User: My target is an O-methyltransferase from Mortierellaceae, possibly just one domain of it.

Target sequence: MRLHDSSKANYPGGADKTVSALQGQLLQLLMRMTRPRRVLELGCFMGYSAMAMADGMPRGATLYTCEKDSKAARLARELFTKEGYDCSSERSIQRAVKIELLEGDAMSSLALLAKKELQFDAVFLDADKGNYINYFNFILDNNMLAQHGYILADNVLFRGMVLQSHGDSLAPLSPPPSPQLSPKTKDARLEERKSSHQKAACHMDKFNRHVMKDPRVTVAVLPIFDGLSVIMKNEN

Starting minibinder, 83 residues: GLEERVEKQAKKNGIPEEIAKKILELRQILQKEFGEKGEVTEELAKKIFEEVEKIVEKYENGSPPTMLAIFILVVSLVAAAAS

Predicted complex (target, then binder):
């Protein structure tokens, strides 16, 4: 597997949502190992993680990916068509794996897929972290995880943020908590980024604790990159 | 200790004894090469991927849950070797 330098690609939007070349290789490897026939991604963004996973999936498999941002969805759809992942043409047969993009809110997309009674062998959570508990509950409550299915949740940057949340303050907190009416300097933007990362880390800690208490699953938190949670459906 | 836990996890998840031994050998190599760094670097992650690829090539017919267990076990051992 060759390392792909996709992290240097110019991603419009937030850099904190960028899939690194190494994370893409990890996802592809895991797909080759577990050979899922149906995969769901919540949070398509620009489509690079979807393509990385699809490239590791067996022939005839389908990846469903959800994206609420219309600009990101349009760009990802164009890329999927260009690269031959289009589900509506004979060209998608050449890649042997189909990517189906669902534009819209992730919960709405989950509801659509549940109505189709689809089950997934693997699910990748890469969306708004404050809703991960809702996504997890919906997927399990609606029997959307197939036998031996698993859910992946990235924990990017949380090891560093956990150290900060345990009282090891790296910088004094002084700016007002809410509207920075006039971002005066890079100090204001730095505090905004720190607050956003702390908020995400808090959501992920709550998510991890929530999942660990659910008797329907077993959780392994993998210490690679900034943590990757593997949530495995228990046998009935 | 750790070797006993690896063997127990391998048996529980249907991982062949030969594969479990290779995973333990991998831990020793990684502990020697990367044990002083205290974290999983990009360089270490690439080494992990290379060694997992070798296991996959030798155990191509493993069931999906067994293959997931192999992946989890290898990555978890990297954390133990790095600490």
């Amino acid at each position: 597997m060759r390392l792909h330098d996709s992290s240097k690609a110019n991603y419009p939007g937030g850099a904190d949502k960028t899939v690194s070349a190494l994370q893409g290789q990890l996802l592809q490897l895991l797909m080759r190992m577990t050979r899922p026939r149906r995969v769901l991604e919540l949070g398509c963004f620009m489509g690079y993680s979807a393509m990385a996973m699809a490239d590791g999936m067996p022939r005839g498999a389908t990846l469903y990916t959800c994206e609420k941002d219309s600009k990101a969805a349009r760009l990802a759809r164009e890329l999927f068509t260009k690269e031959g992942y289009d589900c509506s043409s004979e060209r998608s047969i050449q890649r042997a794996v189909k990517i189906e993009l669902l534009e819209g809110d992730a919960m709405s997309s989950l509801a659509l897929l549940a109505k189709k009674e689809l089950q997934f062998d693997a699910v990748f959570l890469d969306a708004d972290k404050g809703n991960y508990i809702n996504y997890f509950n919906f997927i399990l409550d609606n029997n959307m995880l197939a036998q031996h299915g698993y859910i992946l949740a990235d924990n990017v940057l949380f090891r560093g943020m956990v150290l900060q949340s345990h009282g090891d303050s790296l910088a004094p907190l002084s700016p007002p908590p809410s509207p920075q009416l006039s971002p005066k300097t890079k100090d204001a933007r730095l505090e905004e980024r720190k607050s956003s990362h702390q908020k995400a880390a808090c959501h992920m800690d709550k998510f991890n604790r929530h999942v660990m208490k659910d008797p329907r699953v077993t959780v392994a938190v993998l210490p690679i990159f900034d943590g990757l949670s593997v949530i495995m459906k228990n046998e009935n | 200790g750790l070797e006993e836990r690896v063997e127990k996890q391998a048996k529980k998840n249907g991982i062949p004894e030969e594969i479990a031994k290779k995973i333990l050998e991998l831990r020793q190599i990684l502990q020697k090469e990367f044990g002083e760094k205290g974290e999983v670097t990009e360089e270490l992650a690439k080494k992990i991927f290379e060694e997992v690829e070798k296991i996959v090539e030798k155990y191509e017919n493993g069931s999906p849950p067994t293959m997931l267990a192999i992946f989890i076990l290898v990555v978890s051992l990297v954390a133990a070797a790095a600490s």

What is the site like?

Advisor: It combines a helical face, including target L22, L26, L29, R32 and M33, with strand residues such as Y150, L222, V230 and M232, and loops bearing R35, H148 and P223 to F225. The binder meets it mainly through helices 3 and 4. Every structure and outcome here is computed; none of these binders has been made or assayed.

User: What do F to N at position 49 and A to E at position 79 do to binding?

Advisor: They greatly weaken predicted binding, so the start remains the incumbent. Binder F49, on helix 3, lies against target L26, L29, I224 and F225, whereas asparagine only grazes target L3. Position 79, on helix 4, keeps touching target P223, and the binder shifts. Uncovering a hydrophobic patch is the likely cost, though the trial cannot separate the substitutions.

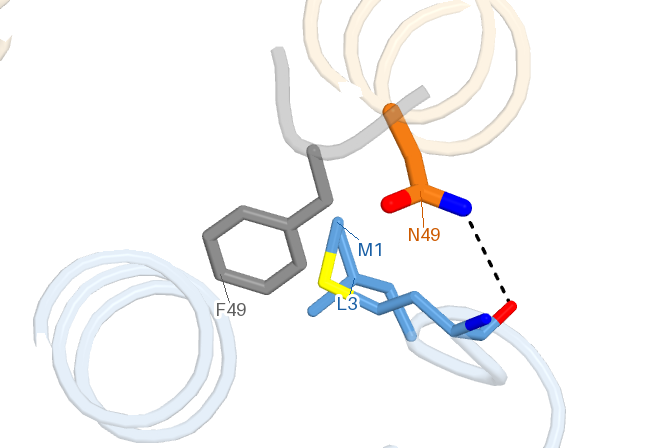
F to N at position 49, with the old binder overlaid on the new pose: old side chain gray, new one orange, target M1 and L3 blue. Each close-up shows one of several predicted models, with close polar atoms joined by dashes; the text counts only contacts that most of the models share.

User: For tighter binding, is it worth synthesizing A to M at position 45 with E to D at position 53?

Advisor: Yes, likely worth it: predicted binding improves, and this becomes the incumbent. On helix 3, A45 hardly reaches the target, while methionine settles against target L22, I224 and F225. Either acid at 53 forms a salt bridge with target R32, so the added nonpolar contact seems the likelier explanation.

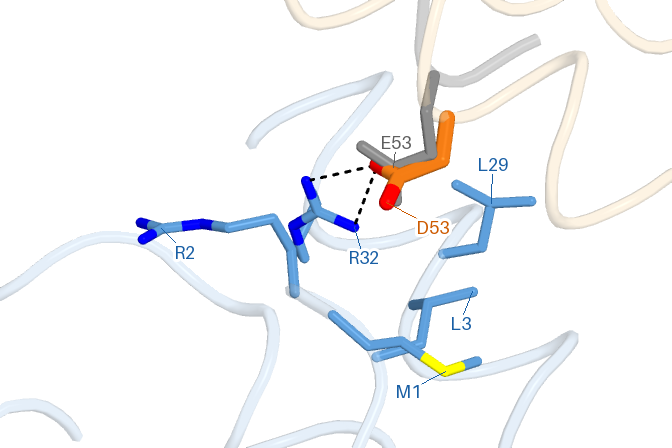
E to D at position 53, near target L29 and R32.

User: Is the binder worse than the incumbent after M to H at position 67 and F to Y at position 71?

Advisor: Yes, it is predicted to bind far worse. On helix 4, M67 rests on target M33, and F71 nestles among target L26, L30, M33 and L222. Histidine and tyrosine hydrogen-bond to the backbone of target M33 and L26, respectively, but the binder moves and the ring at 71 leaves L222. Burying polar groups may cost more than those bonds repay.

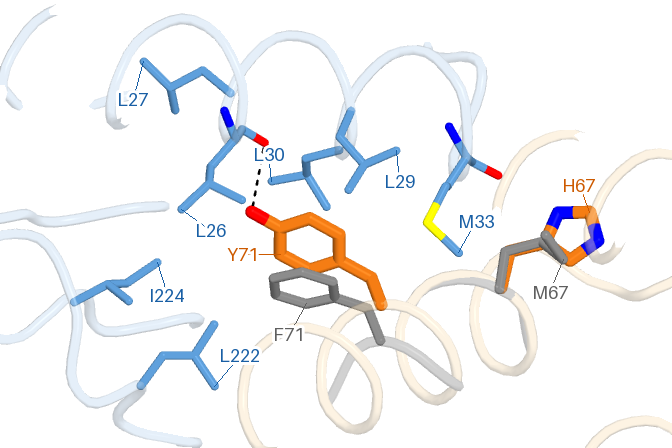
M to H at position 67 and F to Y at position 71, with target L26, L30, M33 and L222.

User: What happens with L to V at position 68 and A to M at position 79?

Advisor: Modelled binding weakens. Binder L68, on helix 4, spans target T34, Y150, V230 and M232; valine keeps only Y150 and M232. Position 79 trades target P223 for I224 as the binder repositions. Valine may be too short for its pocket, although methionine could share the blame.

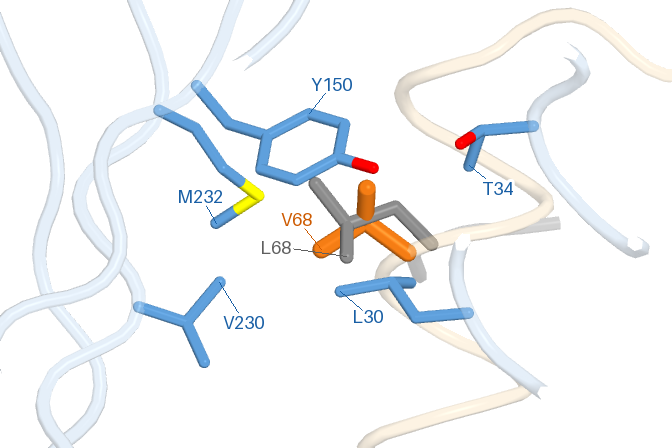
L to V at position 68, among target T34, Y150, V230 and M232.

User: Is M to A at position 45 with K to E at position 46 worth making?

Advisor: No, it is expected to bind worse. Alanine keeps target L22 but gives up I224 and F225. Its helix 3 neighbour K46 also leans on target L22, while glutamate finds no lasting partner. Both substitutions remove packing, which plausibly explains the decline.

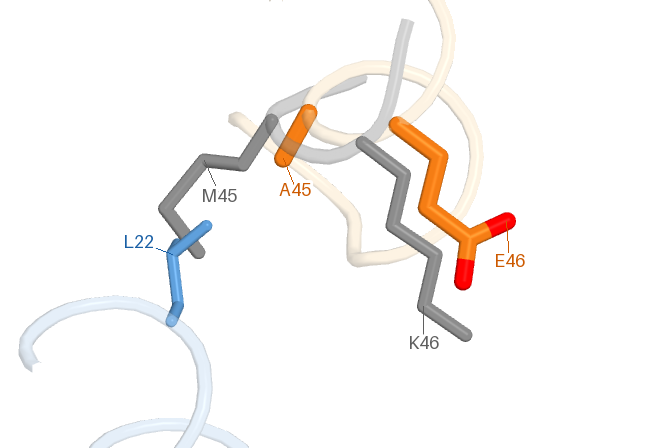
M to A at position 45 and K to E at position 46 beside target L22, with the old binder overlaid on the new pose.

User: Is binding worse after S to F at position 63 and M to I at position 67?

Advisor: Yes, far worse in the prediction. Binder loop residue S63 only brushes target R35; phenylalanine lies against target H148. Isoleucine keeps target M33 and adds T34. However, the binder shifts, losing the backbone hydrogen bond from its G62 to target R35 and the contact between its P64 and target T34. The new contacts apparently disturb how the loop sits.

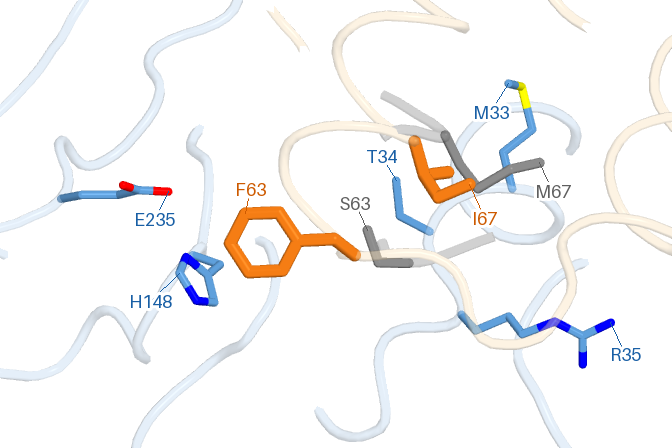
S to F at position 63 and M to I at position 67, with target M33, T34, R35 and H148.

User: What do P to W at position 64 and M to F at position 67 do?

Advisor: They sharply weaken predicted binding. In the incumbent, these residues near the start of helix 4 touch target T34 and M33, respectively. The variant cannot be placed reliably, so its contacts are unknown. Crowding by the rings, or losing a proline suited to starting a helix, could be responsible.

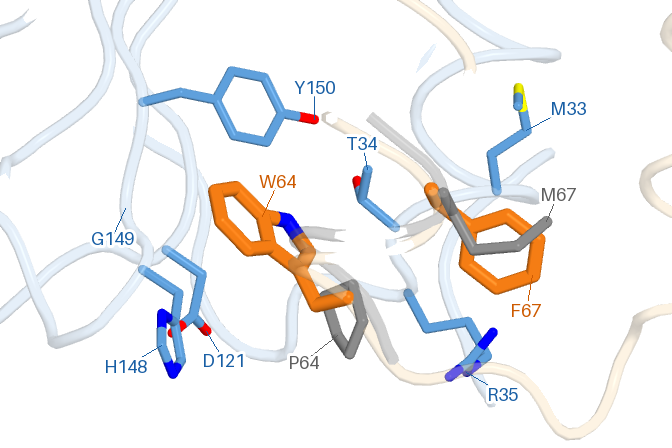
P to W at position 64 and M to F at position 67, overlaid on the earlier pose near target M33, T34 and H148.

User: Should I synthesize D to E at position 53 with V to I at position 75 for tighter binding?

Advisor: Probably not; computed binding looks unchanged, and the incumbent stays. Glutamate preserves the salt bridge to target R32 and also touches target M1 and L29. On helix 4, isoleucine meets target L222 and I224 just as valine does. Both substitutions conserve the chemistry, which fits the result.

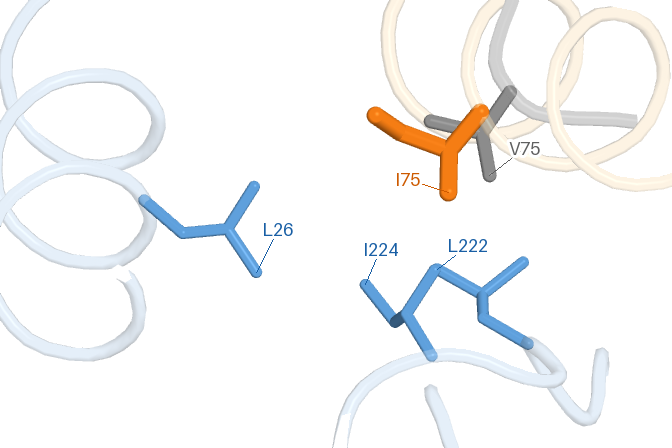
V to I at position 75, near target L26, L222 and I224.

User: Does the binder fall behind the incumbent with V to Y at position 52 and F to Y at position 71?

Advisor: Yes, predicted binding is far worse. Binder V52, on helix 3, fits against target L29 and M33, and binder F71 shares M33. No dependable arrangement emerges for the variant, so new contacts cannot explain the loss. I suspect this hydrophobic face has little room for extra bulk and hydroxyl groups.

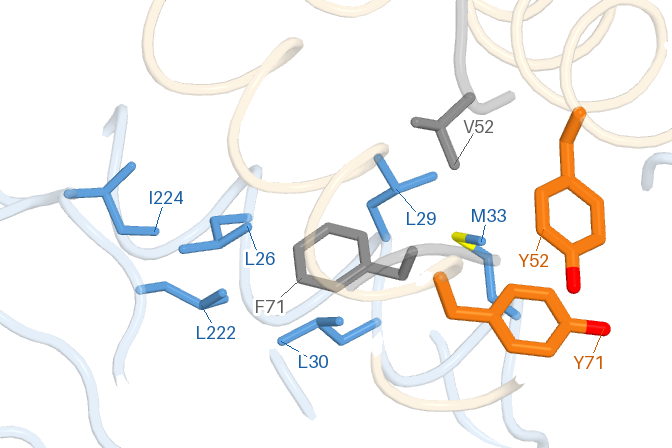
V to Y at position 52 and F to Y at position 71, with target L26, L29, L30 and M33.

User: How do F to K at position 49 and D to N at position 53 affect binding?

Advisor: They weaken it in the model. The incumbent's F49 covers target L22, L26, L29 and F225, whereas lysine merely skims Q25, Q28 and L29. Asparagine loses the salt bridge to target R32 without a stable replacement. Either loss could matter, but a polar residue at 49 again accompanies a decline.

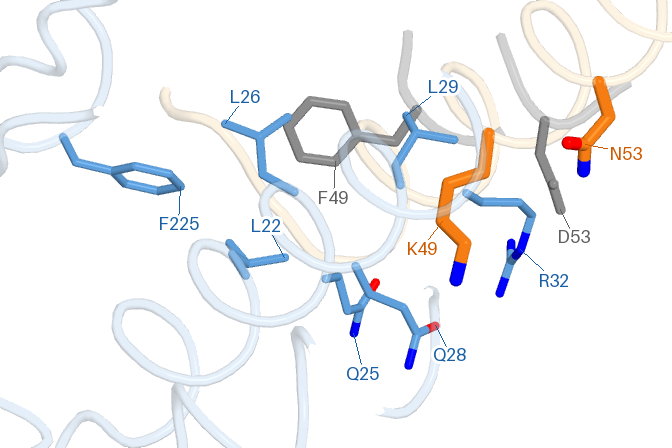
F to K at position 49 and D to N at position 53, with target Q25, Q28, L29 and R32.

User: Is Q to V at position 31 with G to L at position 62 worth synthesizing?

Advisor: Yes, it is predicted to bind better, and both substitutions join the incumbent. Position 31, on helix 2, has no persistent target contact before or after. Loop position 62 keeps its backbone hydrogen bond to target R35. The contacts do not explain this gain.

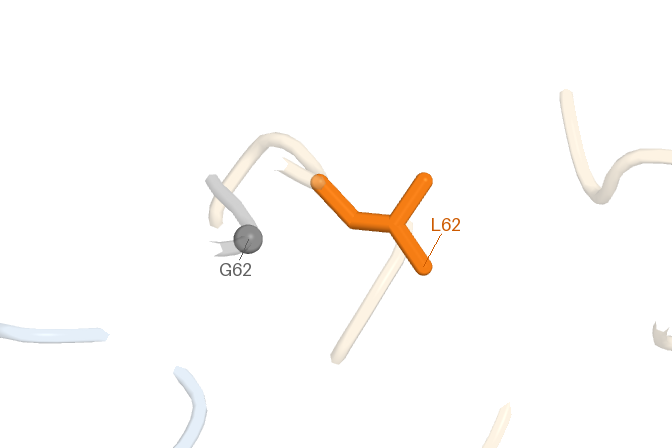
G to L at position 62, with no target residue near enough to draw.

User: Is the binder worse after D to N at position 53 and A to V at position 79?

Advisor: No, predicted binding is about the same, so the incumbent stands. Asparagine still touches target L29 and replaces the salt bridge to target R32 with a hydrogen bond. Valine, like alanine, rests on target P223. A charge at 53 therefore seems dispensable in this setting.

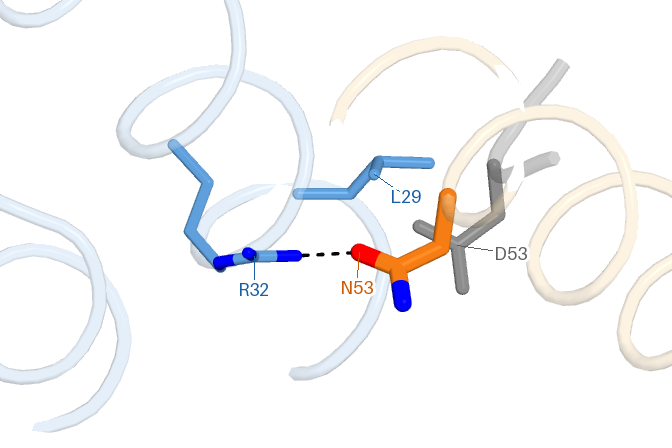
D to N at position 53, beside target L29 and R32.

User: What do V to R at position 52 and I to V at position 72 do to binding?

Advisor: They are predicted to weaken it greatly. Arginine retains target L29 but loses M33. Binder I72, on helix 4, reaches target A220, L222, V230 and M232; valine reaches only V230, and the binder shifts. A charge on the hydrophobic face and poorer filling against the strands may both contribute.

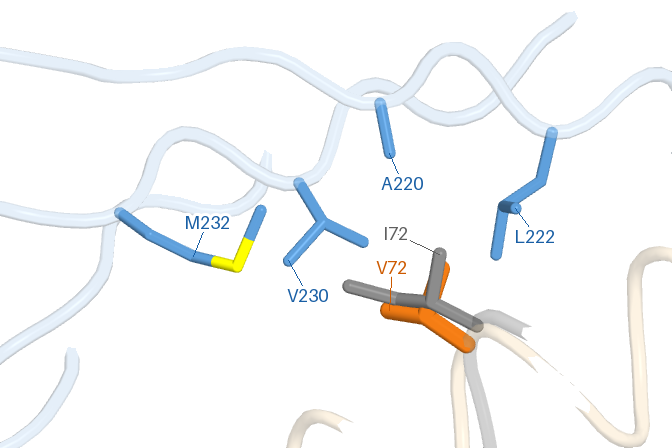
I to V at position 72, with target A220, L222, V230 and M232.

User: Would F to V at position 34 with V to F at position 75 be worth making?

Advisor: Likely yes: modelled binding strengthens, making this the incumbent. Binder V75 touches target L222 and I224, while phenylalanine bridges from I224 to L26 and L29. The binder resettles, bringing its I70 onto target M33 and drawing its M45 off target I224 and F225. Binder position 34, on helix 2, makes no steady contact either way. The new ring is the more obvious cause, though the trial does not isolate it.

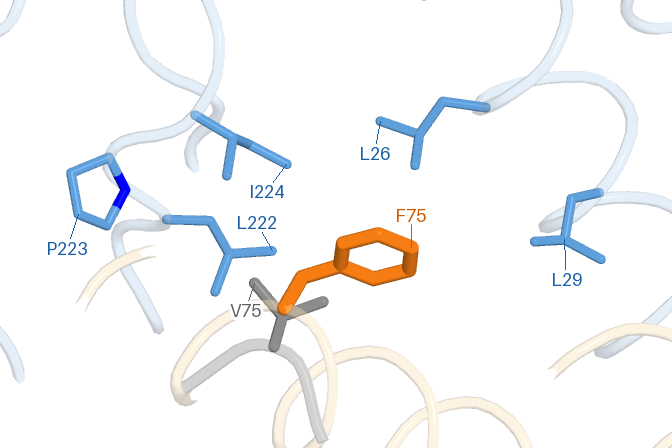
V to F at position 75, among target L26, L29, L222 and I224.

User: Is binding worse after S to N at position 63 and I to V at position 70?

Advisor: No, it is expected to be about the same, and neither substitution is kept. Asparagine gives up serine's faint contact with target R35, and valine on helix 4 still meets target M33. Little changes at the interface.

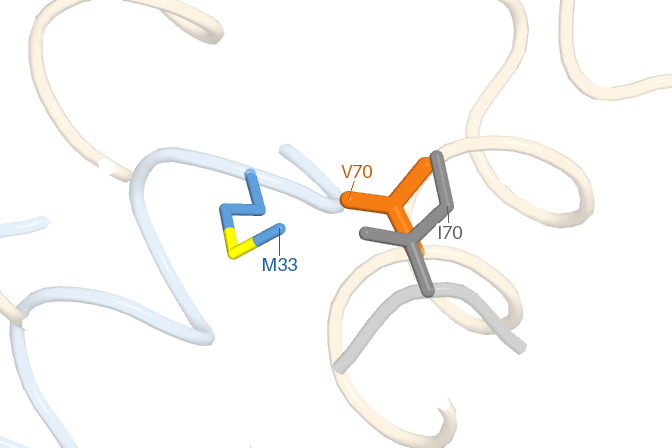
I to V at position 70, beside target M33.

User: Which design is best overall?

Advisor: The incumbent, predicted to bind far better than the start, carries V31, V34, M45, D53, L62 and F75.

Its sequence: GLEERVEKQAKKNGIPEEIAKKILELRQILVKEVGEKGEVTEELMKKIFEEVDKIVEKYENLSPPTMLAIFILVFSLVAAAAS

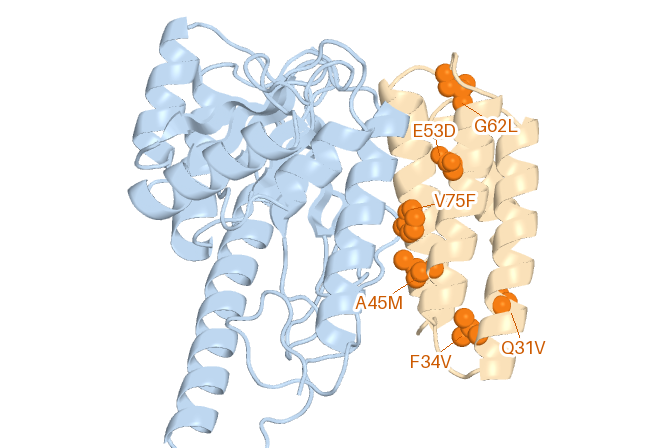
The whole final complex, target pale blue and binder pale orange, with side chains that differ from the start as orange spheres.

User: What does this target want from a binder?

Advisor: The predictions favor a closely fitted hydrophobic face across two helices. On binder helix 3, that means aromatic F49 and compact V52 covering target L26, L29 and M33, with M45 against target L22. On helix 4, they favor M67 on target M33, the full reach of L68 and I72 into the strands, and phenylalanines at 71 and 75 joining the target's helical face to L222 and I224.

At the rim, they favor keeping binder P64, the backbone hydrogen bond from position 62 to target R35, and an acid or hydrogen-bonding partner at 53 for target R32. They disfavor polar or charged residues at binder positions 49, 52 and 71, shorter side chains at 68 and 72, and bulky aromatics at 63, 64 and 67. Because the substitutions come in pairs, each single-position preference remains an inference.